Antibody Fv designs against an archaeal transcription elongation factor

A lysine on a β-strand stands out at this site, its charged tip meeting aspartates from both antibody chains while its backbone hydrogen-bonds to the light chain. The target is a transcription elongation factor, or possibly one domain of it, from unclassified Candidatus Bathyarchaeota. None of these antibodies has been made or assayed, so every structure and effect on binding is a computed prediction.

Target sequence: MGRKRQKVVKIIKKKLPDQYLCPNCGMNTVGIVLHPNEGLARIICSNCSLKQQFPVPENTGPVDAYCIFVDKYYGAQEPPKQ

Starting Fv: VH: EVKLLESGPGLVQPSQTLSLTCTVSGFSLTSYDVSWVRQPPGKGLEWIAAIDIFGNTFYNSALKSRLSINRDTSKSQVFLKMNSLQTEDTAIYFCTRGEPLSDLAYWGPGTMVTVSS VL: DIQMTQSPPSLSASLGDKVTITCQASQDIYEQLAWYQQKPGKAPRQLIRYTSKLDLGTPSRFSGSGSGRDFSFSISNVASEDIASYYCLQEYRGDTFGAGTKLEIK

This is the structural model for those sequences.
Amino acid sequence: MGRKRQKVVKIIKKKLPDQYLCPNCGMNTVGIVLHPNEGLARIICSNCSLKQQFPVPENTGPVDAYCIFVDKYYGAQEPPKQ
Amino acid sequence: EVKLLESGPGLVQPSQTLSLTCTVSGFSLTSYDVSWVRQPPGKGLEWIAAIDIFGNTFYNSALKSRLSINRDTSKSQVFLKMNSLQTEDTAIYFCTRGEPLSDLAYWGPGTMVTVSS
Amino acid sequence: DIQMTQSPPSLSASLGDKVTITCQASQDIYEQLAWYQQKPGKAPRQLIRYTSKLDLGTPSRFSGSGSGRDFSFSISNVASEDIASYYCLQEYRGDTFGAGTKLEIK
């Protein structure tokens, strides 16, 4: 669950999700979307439009999904074997 | 039921601004991205813009200087504006909704825009 | 920007044939490619997402494969209702359609 992060003084229209460093363009513009019913996470960089979707364990939070994305980006330049 | 319906002016003159509205139902704009795709008569599909669940905007780089996409989540509407219209902007304009693993999963029927004197 | 080179621009098939359409990306897009069918006068319909995952309602005679930069779409046992234009879409960075392939039945 992407709970928690939240809260407090945020303006109603202000975006709630943290923005993370994009390994492709270097800007802090990566957003994370969780789809727990499908067991997926989606990332999108609002600066360079890089997008990826990948499976995540149950109860994966946004920080955890971001770490999985970064690991895939740097460590898995080739398809995984199984 | 997921539905998207485009509406627009039909005929516009060169140099004017195109204003299109996509009215959606069956889902919330805070839960799914919406994109615009166009197709000139007899030609292929061209993705032109999107707005994500957070309100971030994305544009086709060749058109970016002329485009603006916005939304009103309380009215379930997405708006596209395109400035400085030319005849090559004549096309059917579709709005689309994404979902997991798919950016352009649901499509409206499209609205024809003709740019002519 | 990512370019998609789709081949062939058109093709003619007999009923029952197997046909194959290809798309090549200008850079690695991993598995983030979709295939669309568009019949004359209609909005496009997604047939395949994420390279090879058939969308609900897509007949099993349609298939997709590939990875990285090179992707294929095939229709086995071509039927008259398959007369349409077909497009690939990369979804890795922004969104870019291939130029399309028009399928005709001779």

Numbering runs sequentially along each chain. Binder residues carry HC (heavy chain) or LC (light chain), and residues without a prefix belong to the target. The lysine is K51, which forms salt bridges with HC D103 and LC D95, while nearby R42 pairs with HC D33 and HC D103. Each mutant is built on and compared with the reference, the best design so far, which changes only when a mutant outperforms it.

LC Y30F, in CDR-L1, performs on a par with the starting design in silico. The tyrosine only grazes A76, and the phenylalanine brushes Q52, K72 and Y73 just as lightly. Neither ring is firmly engaged, which may be why the hydroxyl is not missed. The tyrosine stays.

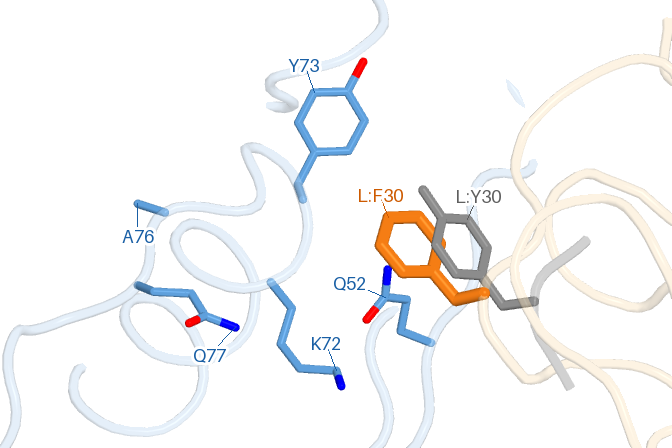
LC Y30F near target Q52, K72, Y73 and A76, with the old side chain in gray, the new one in orange and target residues in blue. In every panel, a dashed line is a polar contact in that particular model; only those that persist from model to model count as bonds in the text.

HC L101I together with LC R93Q outperforms the reference in silico. In CDR-L3, the arginine lies along C48, S49 and L50, whereas the glutamine keeps the L50 contact and hydrogen-bonds to the C48 backbone. A neutral amide plausibly suits a surface that already carries positive charge. In CDR-H3, the isoleucine still touches Q53 but gives up the leucine's contact with L40 and its backbone hydrogen bond to Q53. This mutant alone cannot apportion the credit, and both changes go forward.

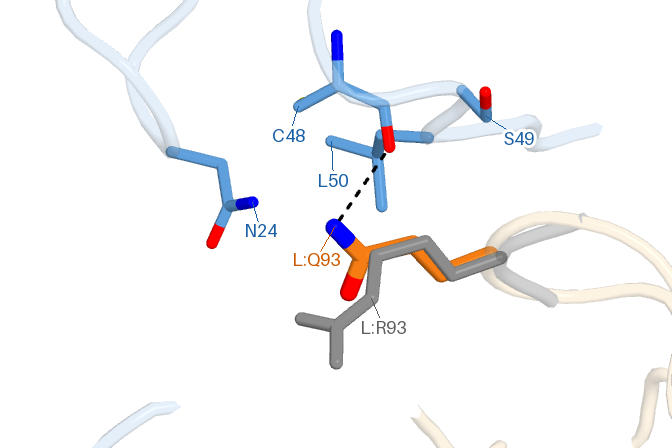
LC R93Q with target N24, C48, S49 and L50.

With HC N56Q, in CDR-H2, the design roughly ties the reference in silico. The asparagine rests against S46, and the longer glutamine adds a hydrogen bond to it. The pose shifts, however, and HC D103 loses its close packing with K51, so gain and loss may cancel. The change is not kept.

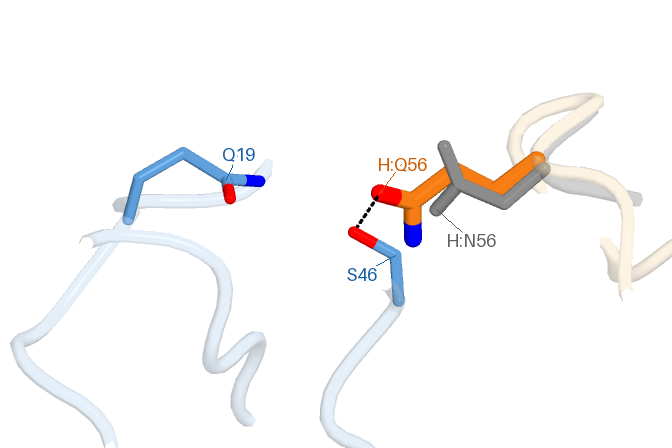
HC N56Q beside target Q19 and S46.

Combining HC F58N with LC Y30M gives a mutant that underperforms badly in silico. The CDR-H2 phenylalanine covers I44, S46 and S49, but the asparagine offers only a hydrogen bond to S49. The methionine makes glancing contact with Q52 and A76, where the tyrosine leans on A76 in this reference. A new hydrogen bond from the HC E99 backbone to R42 does not rescue the design. Uncovering hydrophobic I44 is a likely cost, although the two changes are not separated here.

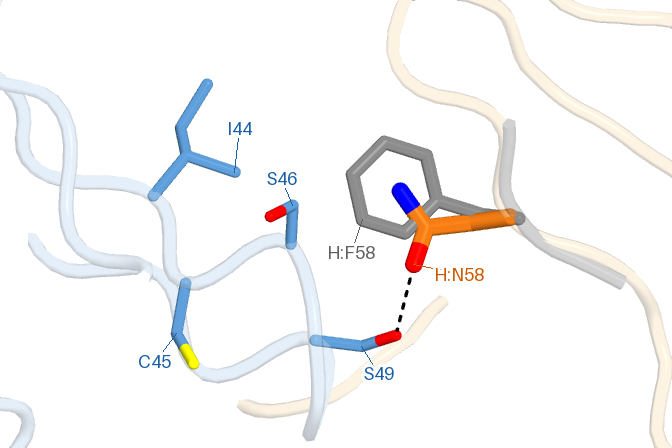
HC F58N facing target I44, C45, S46 and S49.

HC I101L, a return to the starting residue, outperforms the reference in silico and replaces it. The leucine regains L40 and the backbone hydrogen bond to Q53. The pose shifts, and LC Q32 picks up a hydrogen bond to the Q53 backbone. Leucine branches farther from the main chain than isoleucine does, which probably lets it reach L40 without crowding the loop. The design now differs from the start only by LC R93Q, so the earlier gain can be traced to that glutamine.

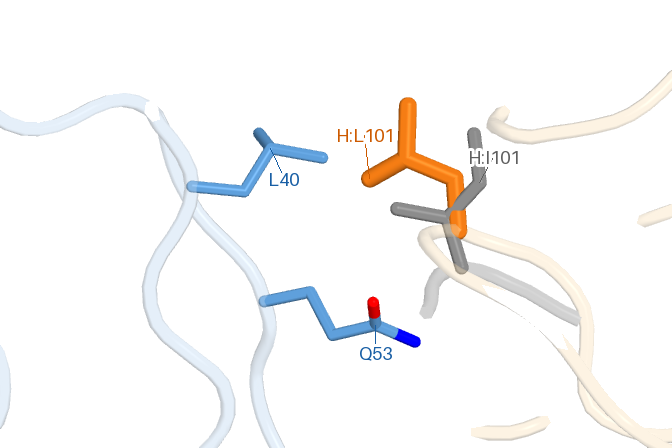
HC I101L next to target L40 and Q53.

The double change HC D103W and LC E91W falls far short of the reference in silico. The CDR-H3 aspartate forms salt bridges with R42 and K51, while the CDR-L3 glutamate is only just in contact with K51. Both tryptophans settle against K51, the LC one also against Q53, but neither can balance a positive charge. The hydrogen bonds from HC L101 and LC Q32 to Q53 disappear as well, though LC Q93 gains one to N24. Lost charge pairing and added bulk could each be responsible.

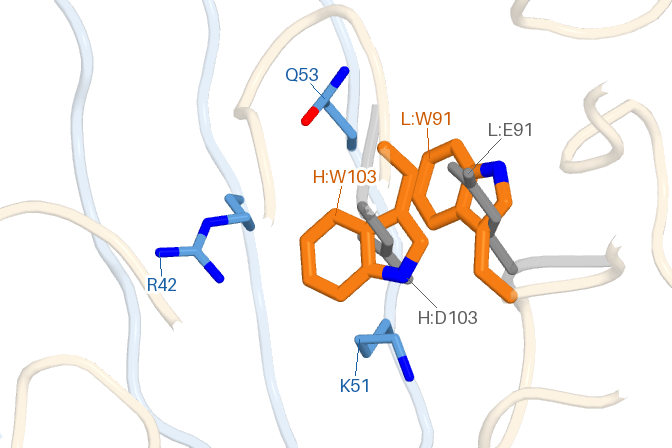
HC D103W and LC E91W around target R42, K51 and Q53.

HC F58V underperforms by a wide margin in silico. The valine touches I44, S49 and K51 but lacks the ring's contact with S46. The pose shifts, taking HC N56 from S46 to I44 and costing HC L101 its hold on Q53, while new light-chain contacts form with A76 and P80. A small side chain seems unable to keep the heavy chain seated as phenylalanine does.

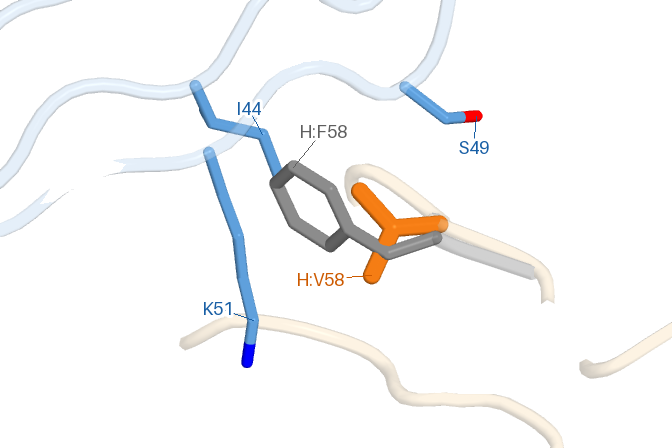
HC F58V with target I44, S49 and K51, the old binder superposed on the new pose.

Shortening a CDR-L1 side chain with LC Q32N makes the design underperform heavily in silico. The glutamine lies against Q52 and hydrogen-bonds to the backbone of K51 and Q53. The asparagine has the same amide on a stem one carbon shorter and merely skims these residues. Reach appears decisive, since a strand's backbone cannot swing out to meet a partner as a side chain can.

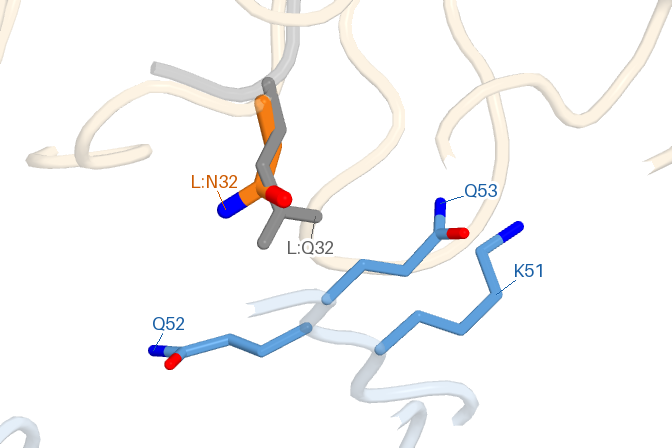
LC Q32N alongside target K51, Q52 and Q53.

LC Y50A, in CDR-L2, underperforms in silico. The tyrosine hydrogen-bonds to the Q53 backbone, whereas the alanine makes no lasting contact with the target. LC Q32 also loses its bond to Q53. The tyrosine's long reach and polar tip probably help secure this end of the strand.

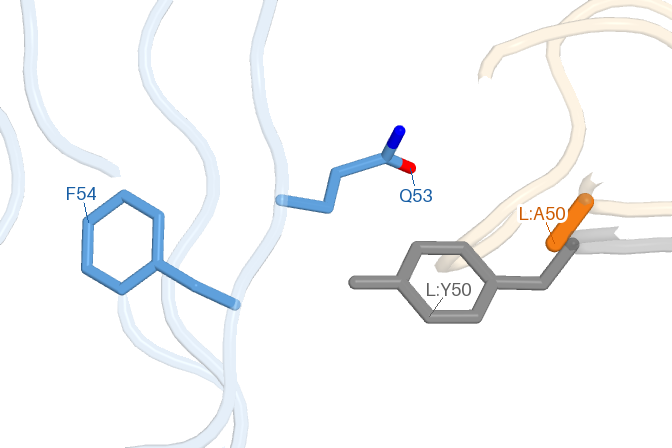
LC Y50A near target Q53 and F54.

For LC Y92F, in CDR-L3, the in silico result is severe underperformance. The phenylalanine keeps the tyrosine's contacts with L50 and Q52 and its main-chain hydrogen bond with K51, and it even adds Y73. Elsewhere, the bond from LC Q32 to the Q53 backbone is lost. The hydroxyl seems to matter, but the contacts do not explain so large a drop.

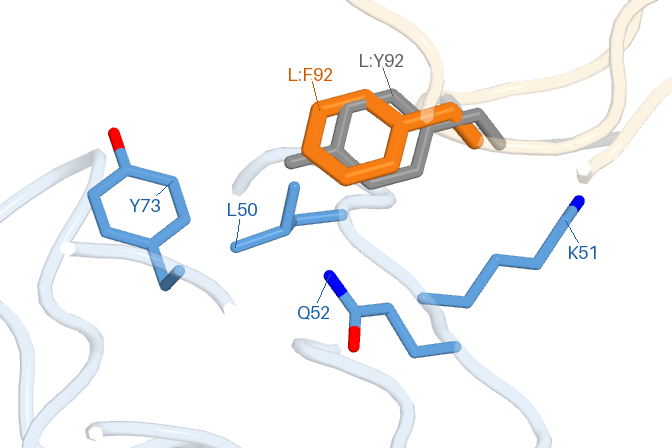
LC Y92F among target L50, K51, Q52 and Y73.

HC F58L also underperforms the reference in silico. Leucine meets I44, S46 and S49 just as phenylalanine does, although LC Q32 again lets go of the Q53 backbone. The penalty is milder than with valine, which suggests that hydrophobic bulk helps and that a broad, flat ring covers this patch best.

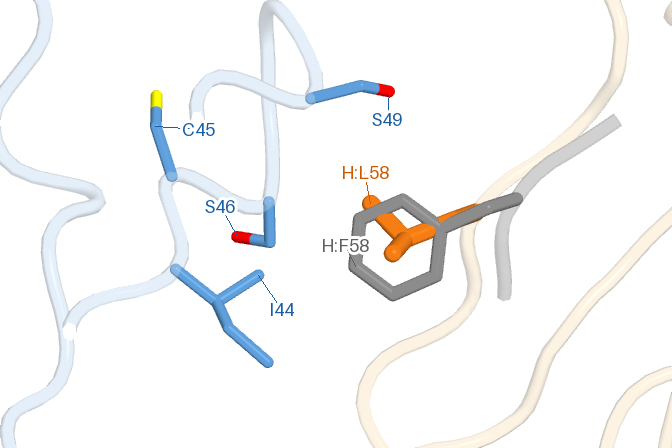
HC F58L against target I44, C45, S46 and S49.

LC Y30D neither outperforms nor underperforms appreciably in silico. The aspartate replaces the tyrosine's faint contacts with Q52, K72 and Y73 with a salt bridge to K72, while LC Q32 loses its Q52 contact and its bond to Q53. An ion pair at the rim may gain little, because water already solvates both charges. That Q53 bond goes here without a net penalty, so its loss is a doubtful explanation for the drops in other mutants. The reference is unchanged.

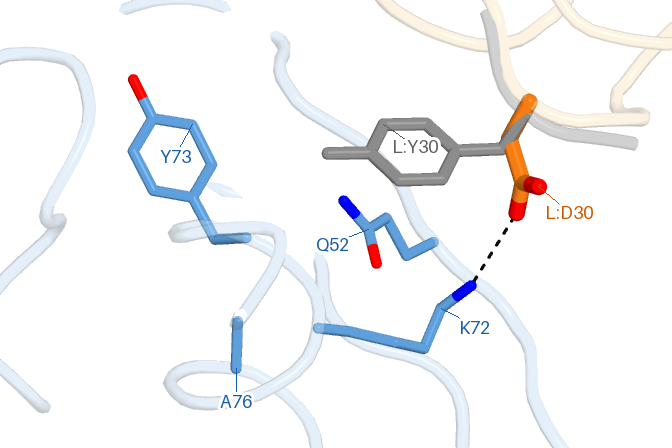
LC Y30D near target Q52, K72, Y73 and A76.

Pairing LC Y50Q with LC Q93Y leaves the design well below the reference in silico, underperforming by a large margin. The changes remove the side chains that hydrogen-bond to the backbone of Q53 and C48, respectively. No reliable pose emerges for this mutant, so the new contacts are unknown and neither change can be singled out.

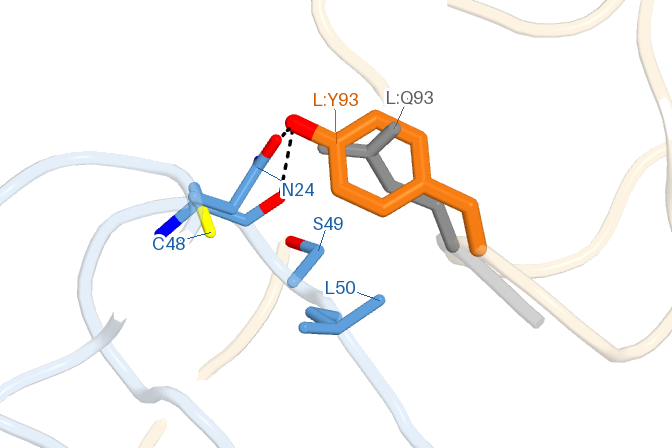
LC Q93Y with target N24, C48, S49 and L50, in an uncertain pose.

HC D52S combined with LC Q32N underperforms sharply in silico. In CDR-H2, aspartate and serine alike only brush I44, while the LC asparagine again fails to make the glutamine's backbone hydrogen bonds. The pose shifts, bringing HC F54 and HC N56 onto I44 but parting HC F58 from S46 and HC P100 from H35. LC Q32N is very costly on its own, so little can be concluded about the serine.

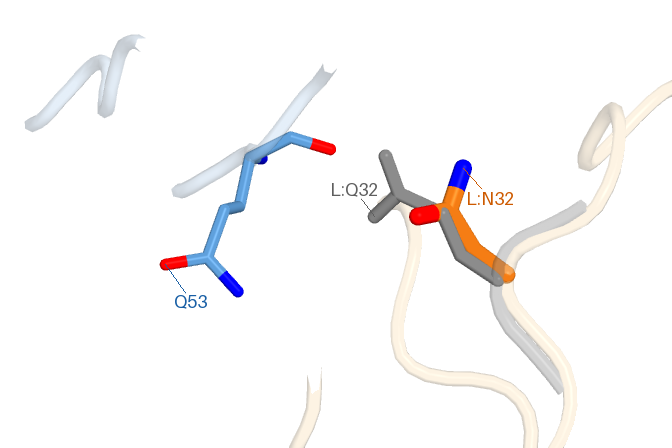
LC Q32N beside target Q53, the old binder superposed on the new pose.

HC N56Q, now on a reference that has HC L101, outperforms it in silico and is carried forward. Where the asparagine simply touches S46, the glutamine hydrogen-bonds to it and extends to L16, which HC F54 now contacts too. The same change is neutral alongside HC I101, where these L16 contacts do not appear. Its value therefore seems to depend on how CDR-H3 seats the heavy chain.

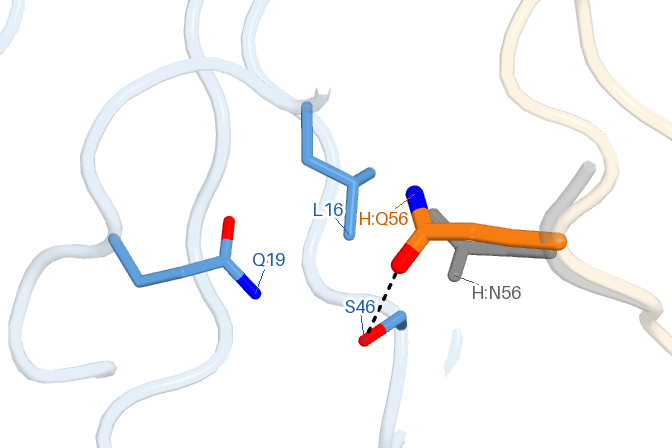
HC N56Q with target L16, Q19 and S46.

HC T30I, in CDR-H1, underperforms in silico. Both residues hydrogen-bond to K14 through their backbone, but only the threonine also nestles against it. A small polar side chain may suit this lysine-rich loop better than a larger hydrophobic one.

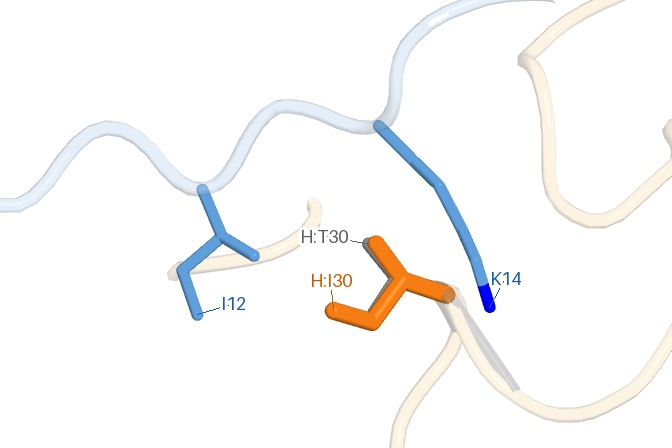
HC T30I near target I12 and K14.

The best design overall differs from the start by HC N56Q and LC R93Q. It far outperforms the starting Fv in silico, and its interface is predicted with confidence.

Final Fv: VH: EVKLLESGPGLVQPSQTLSLTCTVSGFSLTSYDVSWVRQPPGKGLEWIAAIDIFGQTFYNSALKSRLSINRDTSKSQVFLKMNSLQTEDTAIYFCTRGEPLSDLAYWGPGTMVTVSS VL: DIQMTQSPPSLSASLGDKVTITCQASQDIYEQLAWYQQKPGKAPRQLIRYTSKLDLGTPSRFSGSGSGRDFSFSISNVASEDIASYYCLQEYQGDTFGAGTKLEIK

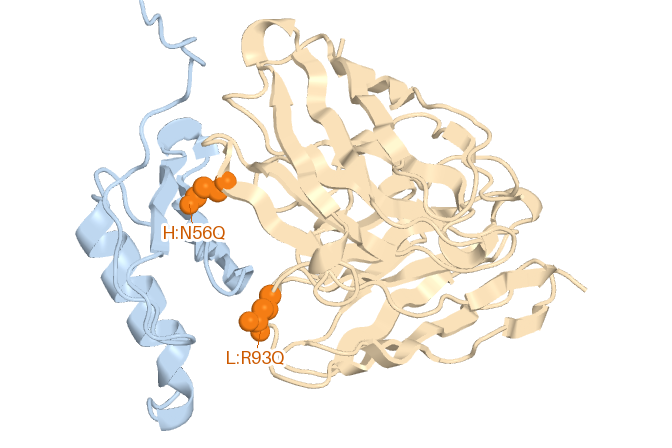
The whole final complex, with the target in pale blue, the binder in pale orange and side chains that differ from the start as orange spheres.

The predictions favor a binder that reads the target's backbone from C48 to Q53. That means glutamine at LC 93 for C48, main-chain bonds from LC Y92 and LC G94 to K51 and S49, a full-length glutamine at LC 32 for K51 and Q53, and tyrosine at LC 50 for Q53. The positive charges of R42 and K51 are met by HC D33, HC D103 and LC D95, though none of these is changed in isolation.

On the heavy-chain side, the models prefer phenylalanine at HC 58 over I44, leucine at HC 101 against L40 and Q53, glutamine at HC 56 between S46 and L16, and threonine at HC 30 beside K14. LC 30 is more forgiving, accepting phenylalanine or aspartate without predicted gain. The changes to avoid, on these predictions, are shrinking HC F58, LC Q32 or LC Y50, removing the hydroxyl of LC Y92, putting isoleucine at HC 101 or HC 30, and replacing the acidic pair HC D103 and LC E91 with bulky aromatics.